Target, a SnoaL-like domain-containing protein from Actinomycetes: MTIQEARRRLEQYFAEHPPALSGQLYIGSEWWEDADDYLPYWGAREYIVDGRLEFNRMDNLAIFIDKRTGEVRREYFTPNFDKIAGMTRVDAPDA

Starting binder, a nanobody numbered sequentially along its chain: QVQLQESGGGLVQAGGSLRLSCTYSGQISSPIDFGWFRQAPGKERETVATIVDGGTYIQYADAVKGRFTISRDNAKDTVYLEMNSLKPEDTAVYYCASIERIKKRLTVVNWGQGTQVTVSS

A model of the two together, with the target as the first chain:
Amino acid sequence: MTIQEARRRLEQYFAEHPPALSGQLYIGSEWWEDADDYLPYWGAREYIVDGRLEFNRMDNLAIFIDKRTGEVRREYFTPNFDKIAGMTRVDAPDA
Amino acid sequence: QVQLQESGGGLVQAGGSLRLSCTYSGQISSPIDFGWFRQAPGKERETVATIVDGGTYIQYADAVKGRFTISRDNAKDTVYLEMNSLKPEDTAVYYCASIERIKKRLTVVNWGQGTQVTVSS
Repeated sequence: MTIQEARRRLEQYFAEHPPALSGQLYIGSEWWEDADDYLPYWGAREYIVDGRLEFNRMDNLAIFIDKRTGEVRREYFTPNFDKIAGMTRVDAPDA
Repeated sequence: QVQLQESGGGLVQAGGSLRLSCTYSGQISSPIDFGWFRQAPGKERETVATIVDGGTYIQYADAVKGRFTISRDNAKDTVYLEMNSLKPEDTAVYYCASIERIKKRLTVVNWGQGTQVTVSS
């Protein structure tokens, strides 16, 4: 699936499964990828855009979107640290 | 991986003071940041204080500003939370946590086991 299709899938996912946030949901344009998955950058707009650290939920799970199937997976960061560290930046602008 | 061990919790009267300690160990080959978090019964875990960017950037929850102080002693591999003017609403399990910046997100990567703080009136 394309990065734009993955962005739309994530928007639908959050509509169906509202995330835990202390602010307004924002999906950033800087994502990461490897051969199998996209890793979106998302969180409170107050953190991502305005830099207000109190709006960052440091205990949110990682979200992976399967590039082939579009499956959305929520996983802990720690078991996936090496995978995430090896991911390459990809642009996911809001259309 | 970093291991974290809290100590210093206990029972204290309102207006009292406690100092929590968090000793960290394991592989610390990159800059690593820390925070204190708490969870009262029936409530979501919340951030109390963070010390990031190698100790140069400190933030506090509004509820604890002016009463709590986070600090870090790299020579002792220890992070502290000095808690003064304690109130019954400060009663919670307090957790030390290590924080890393992962793909532009500050993320807890390890949690301690927690230490109980009980403030009686």

The site on the target included a largely nonpolar surface formed by Trp32, Tyr41, Phe77, Phe81 and Ile84, bordered by acidic Glu30, and a second patch around Leu53 and Met58. The binder's CDR3 loop made most of the contacts, helped by CDR2 and the framework. All structures and binding outcomes here were computed, not measured.

## Mutant 1: E100W+K103M+T107W

Binder Glu100 grazed target Phe81, and binder Thr107 rested on target Phe77. Binder Lys103 lay against target Trp32 and Ile84, hydrogen-bonding to the backbone of Ile84 and Met87. In sum, the prediction was neutral, and the start remained the working design.

Trp100 reached target Phe77, Phe81 and Ala85, and Trp107 stayed on Phe77. Met103 added target Leu39 but lost the hydrogen bonds. The pose shifted, and gains may have offset losses.

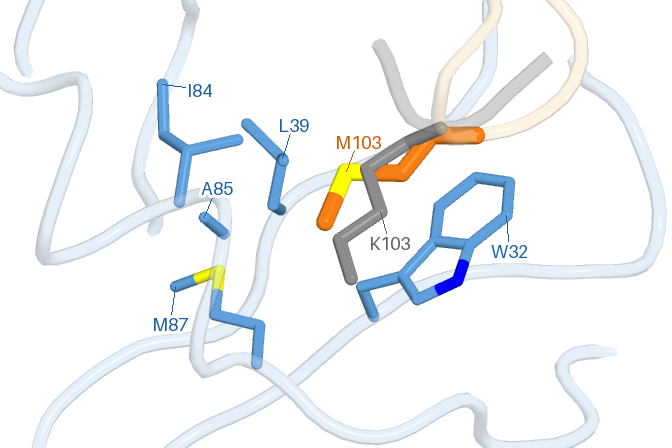
K103M, with the old side chain gray, the new one orange, and target residues including Trp32, Leu39 and Ile84 blue. The close-ups each come from a single predicted structure, whose polar contacts are dashed; some don't hold up in repeat predictions, and the text doesn't count them.

## Mutant 2: I102L+K103E+L106I

Besides Lys103, this mutant replaced binder Ile102, which touched target Phe77 and Phe81, and binder Leu106, which touched target Leu53 and Met58. Predicted binding strength shrank greatly. No reliable pose emerged, so contacts could not apportion the loss.

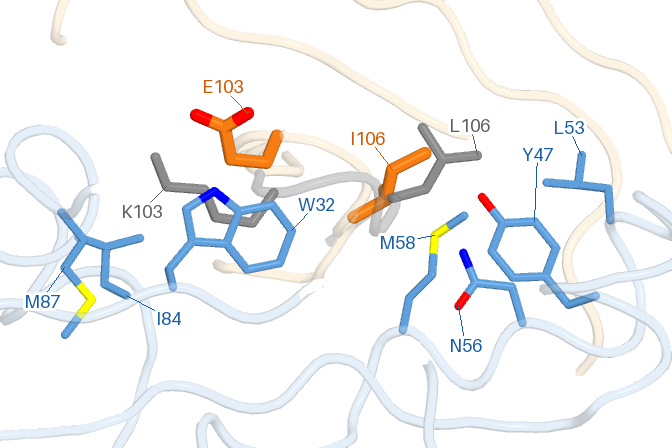
K103E+L106I with target Trp32, Leu53, Met58 and Ile84.

## Mutant 3: R105K

Binder Arg105 hydrogen-bonded to the backbone of target Trp42. With R105K, the binder was predicted to grip far worse, and its placement became uncertain. Lysine kept the charge, so the loss perhaps reflected arginine's longer reach or its broad, flat end.

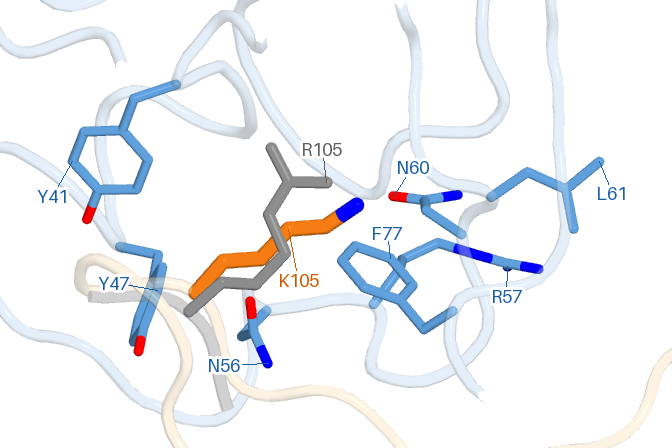
R105K laid onto the working design's pose, with target Tyr41, Asn56 and Phe77.

## Mutant 4: T50S+R101S+V108W

Binder Thr50 and Val108 touched target Met58, the valine also through a backbone hydrogen bond, while binder Arg101 brushed target Tyr47. Compared with the working design, the mutant gave much looser predicted binding and no dependable pose. Tryptophan may have crowded Met58, although it was not tested alone.

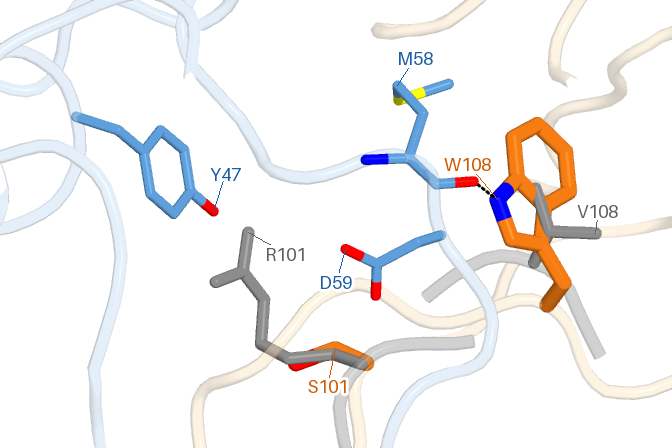
R101S+V108W with target Tyr47, Met58 and Asp59.

## Mutant 5: K103D

Binder Lys103, which bonded to the backbone of target Ile84 and Met87, was changed alone. Computed binding was far weaker, with the geometry unresolved. Aspartate is short and cannot donate hydrogen bonds to backbone carbonyls. Unlike methionine, it probably also failed to cover target Trp32.

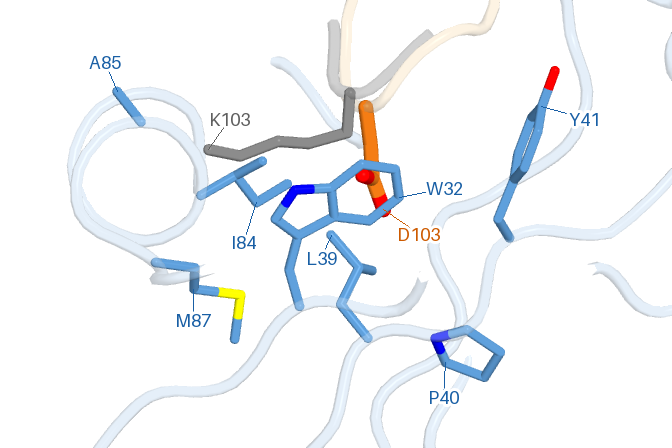
K103D laid onto the working design's pose, with target Trp32, Ile84 and Met87.

## Mutant 6: I99K+R101I+K103L

Binder Ile99, Arg101 and Lys103 met target Met58, Tyr47 (lightly) and Trp32, respectively. The prediction amounted to a large setback, with no trustworthy pose. A charge beside nonpolar Met58 and the removal of the amine at binder position 103 were both plausible costs.

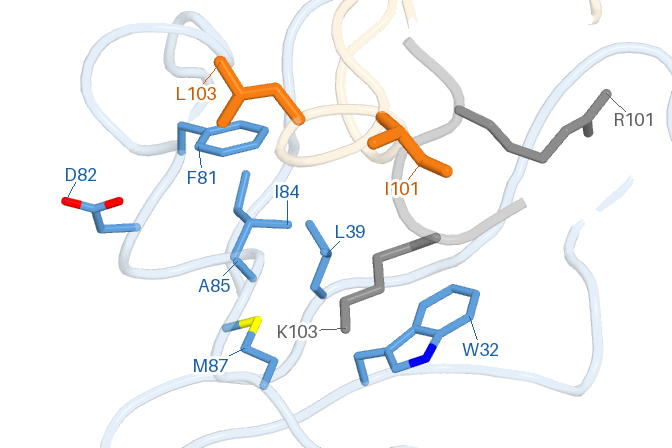
R101I+K103L laid onto the working design's pose, with target Trp32, Phe81 and Ile84.

## Mutant 7: K104H

Binder Lys104 lay along target Trp32 and Tyr41 and formed a salt bridge with target Glu30. For K104H, predicted binding strength fell sharply, and the binder could not be placed securely. Histidine, shorter and mostly uncharged, probably could not sustain the bridge.

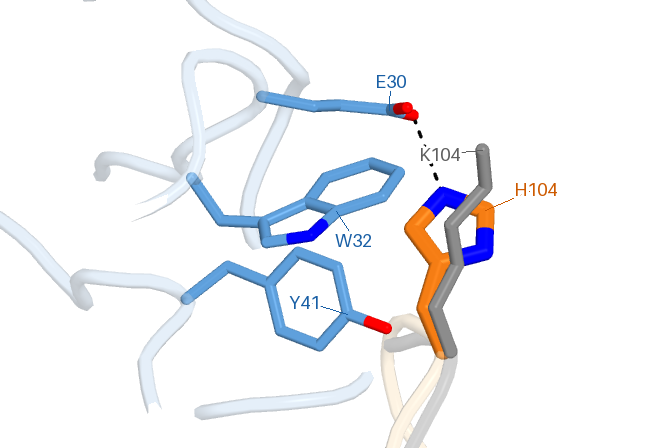
K104H with target Glu30, Trp32 and Tyr41.

## Mutant 8: T50F+K103Y+K104D

Binder Thr50 touched target Met58, and both lysines touched target Trp32. With these changes, the binder was expected to grip far worse. Its new contacts were uncertain, but Asp104 would have faced target Glu30 with a like charge, one possible cause.

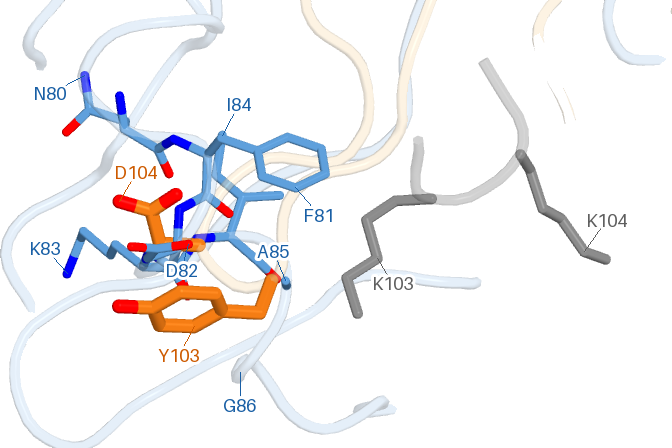
K103Y+K104D laid onto the working design's pose, with target Phe81, Ile84 and Ala85.

## Mutant 9: K103I+L106Y+V109A

Binder Lys103 met target Trp32 and Ile84, binder Leu106 met target Leu53 and Met58, and the backbone of binder Val109 bonded to target Thr78. Relative to the working design, the changes produced looser predicted binding. The pose was too doubtful to explain why.

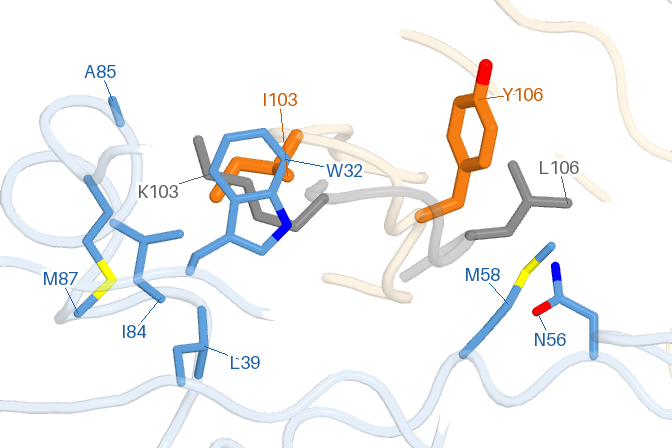
K103I+L106Y with target Trp32, Met58 and Ile84.

## Mutant 10: I102L

Binder Ile102 sat against the rings of target Phe77 and Phe81. Computed binding for I102L was far weaker, without a settled pose. The two side chains are isomers, which suggests that the position of the branch mattered, either for packing or for loop shape.

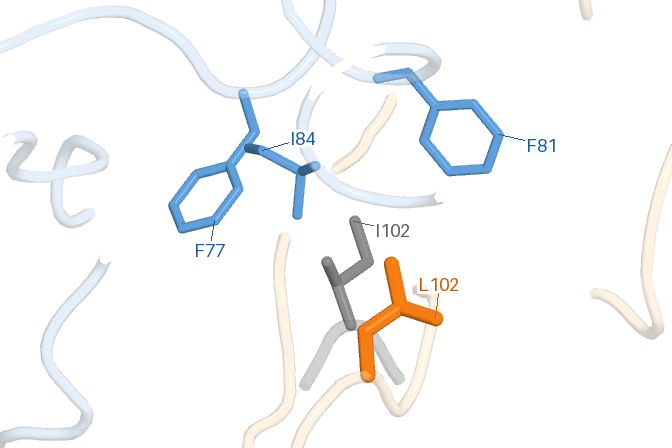
I102L laid onto the working design's pose, with target Phe77, Phe81 and Ile84.

## Mutant 11: E100D+K104G+L106F

Binder Glu100 skimmed target Phe81, binder Lys104 paired with target Glu30, and binder Leu106 covered target Leu53 and Met58. The predicted result was a major setback, leaving the interface undefined. Glycine removed the charge needed for the salt bridge and may also have slackened the loop.

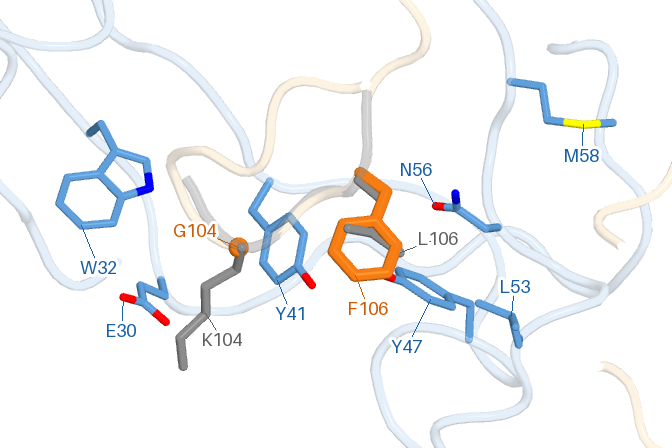
K104G+L106F with target Glu30, Trp32, Leu53 and Met58.

## Mutant 12: T50V+T107A+V108I

Binder Thr50 and Val108 touched target Met58, and binder Thr107 touched target Phe77. For this mutant, predicted binding strength shrank.

Ala107 still met Phe77, but Val50 scarcely reached Met58, and Ile108 touched it without the backbone hydrogen bond. Poorer anchoring there may have outweighed new contacts from binder Ile102 and Lys103 to target Ile84 and Ala85.

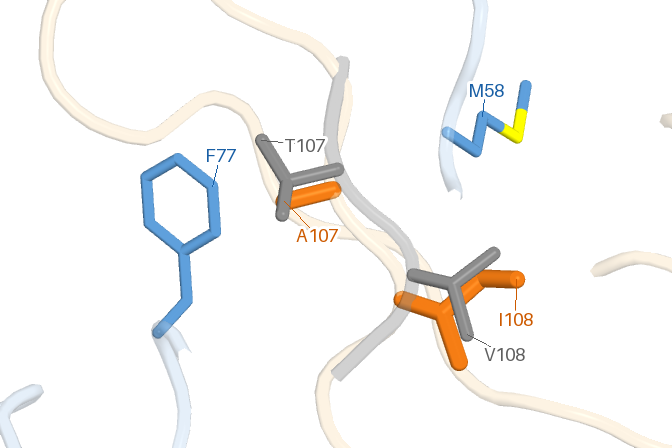
T107A+V108I with target Met58 and Phe77.

## Mutant 13: T50M+Y57L+K104F

Binder Thr50, Tyr57 and Lys104 engaged target Met58, Leu53 and Glu30, respectively. With all three replaced, the binder was predicted to grip worse, in no clear orientation. Phenylalanine might suit the target's nearby aromatic rings, but its inability to pair with Glu30 may have contributed.

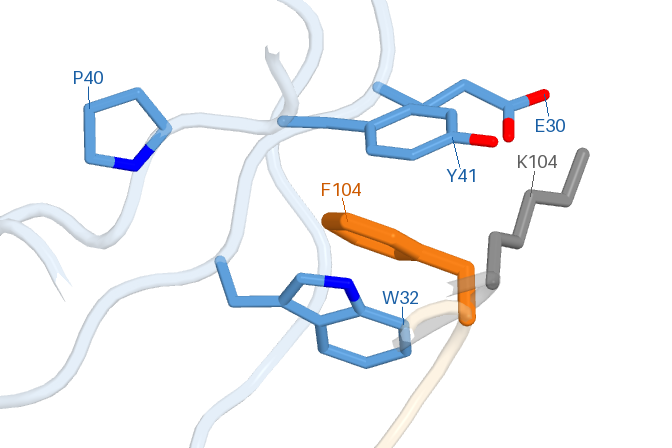
K104F with target Glu30, Trp32 and Tyr41.

## Mutant 14: I102S+K103W+R105A

Binder Ile102 touched target Phe77 and Phe81, while binder Lys103 and Arg105 bonded to the target's backbone. Against the working design, the mutant showed much looser modelled binding and no credible pose. It probably sacrificed nonpolar packing and hydrogen bonds together.

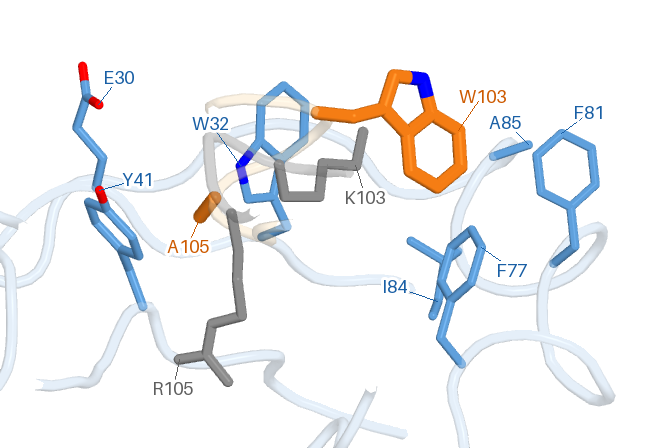
K103W+R105A with target Trp32, Tyr41, Phe77 and Ile84.

## Mutant 15: V108N

Binder Val108 held target Met58 through both packing and a backbone hydrogen bond. Computed binding for V108N was far weaker, and the complex was poorly defined. Polar asparagine favors an extended backbone less than valine does, so it may have disturbed both interactions.

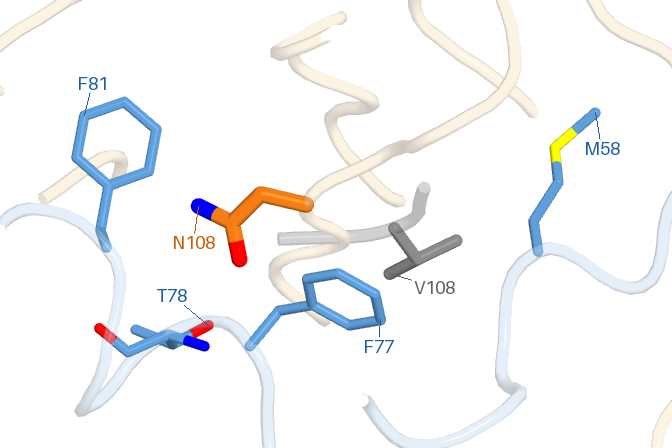
V108N laid onto the working design's pose, with target Met58, Phe77 and Thr78.

## Mutant 16: T107V

Binder Thr107 rested on target Phe77. The prediction for T107V was a large improvement, and this mutant replaced the start as the working design.

Val107 kept that contact, with a methyl in place of the hydroxyl. Binder Thr47 gained target Leu53 and a hydrogen bond to the Asn56 backbone. Binder Thr50 moved from target Met58 to Leu53, which binder Tyr57 and Leu106 left. Valine probably suited the ring by being nonpolar while keeping threonine's branched shape, which neither alanine nor tryptophan had kept.

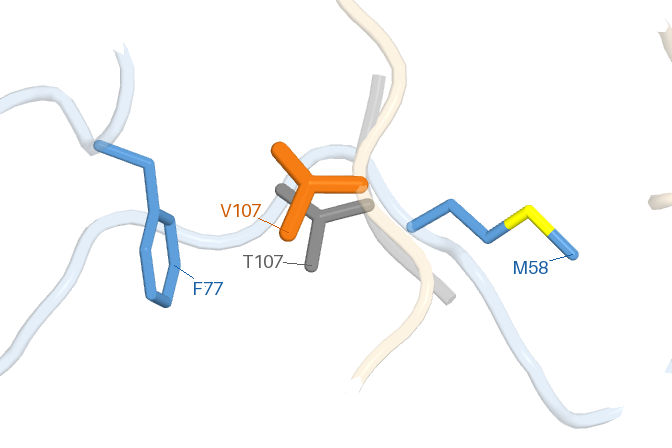
T107V with target Met58 and Phe77.

## Mutant 17: E100R+K103R+R105F

In the new working design, binder Glu100 touched target Phe81, and binder Lys103 bonded to the backbone of target Ala85 and Met87. Binder Arg105 lay against target Tyr41 and Phe77 and bonded to the Trp42 backbone. Predicted binding strength grew, and all three changes were carried forward.

Arg100 stayed on Phe81, and Arg103 added a hydrogen bond to the backbone of target Ile84. Phe105 gave up the Trp42 bond but contacted target Trp32, Leu39, Tyr41 and Phe77. Wider aromatic packing and richer hydrogen bonding may both have helped, though no change was isolated.

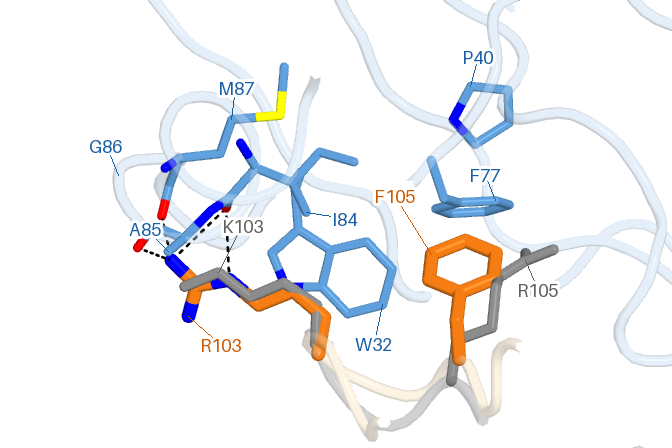
K103R+R105F with target Trp32, Phe77, Ile84 and Met87.

## Mutant 18: R100E+K104L+F105A

Binder Arg100 touched target Phe81, binder Lys104 paired with target Glu30, and binder Phe105 lay among the target's aromatic rings. With these changes, the binder was predicted to grip worse, and the working design stood.

Glu100 still touched Phe81. Leu104 kept lysine's packing partners without the salt bridge, and Ala105 retained only target Phe77. Either loss could have accounted for the decline.

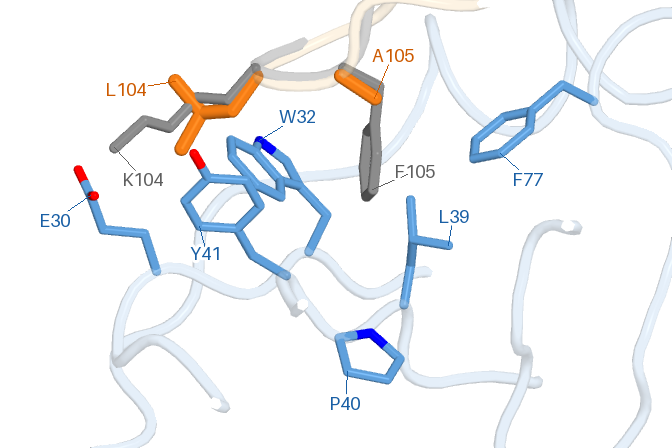
K104L+F105A with target Glu30, Trp32, Tyr41 and Phe77.

## The resulting design

The best design was mutant 17, which carried E100R+K103R+R105F+T107V and was predicted to bind far better than the start, with a confidently modelled interface.

Its sequence: QVQLQESGGGLVQAGGSLRLSCTYSGQISSPIDFGWFRQAPGKERETVATIVDGGTYIQYADAVKGRFTISRDNAKDTVYLEMNSLKPEDTAVYYCASIRRIRKFLVVVNWGQGTQVTVSS

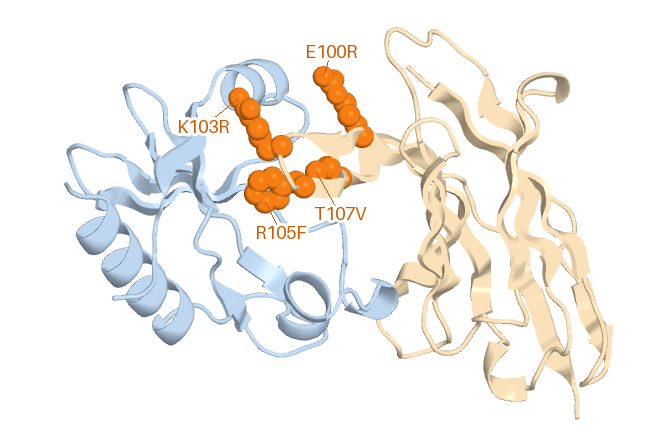
The final complex, with the target pale blue, the binder pale orange and the side chains that differ from the start as orange spheres.

The predictions favored an interface carried by CDR3, with a small, branched, nonpolar valine at binder position 107 against target Phe77, the only gain traced to a single change. They favored keeping isoleucine at 102 against target Phe81, lysine at 104 for target Glu30, and valine at 108 for backbone pairing with target Met58. As a group, they also favored arginine at 100, arginine at 103 to reach the backbone of target Ile84, Ala85 and Met87, and phenylalanine at 105 among the target's aromatic rings.

They disfavored an acidic residue at binder position 103, loss of the positive charge at 104, and polar asparagine at 108. Even I102L and R105K brought large predicted losses in the starting design, so chemical resemblance alone was a poor guide at this site.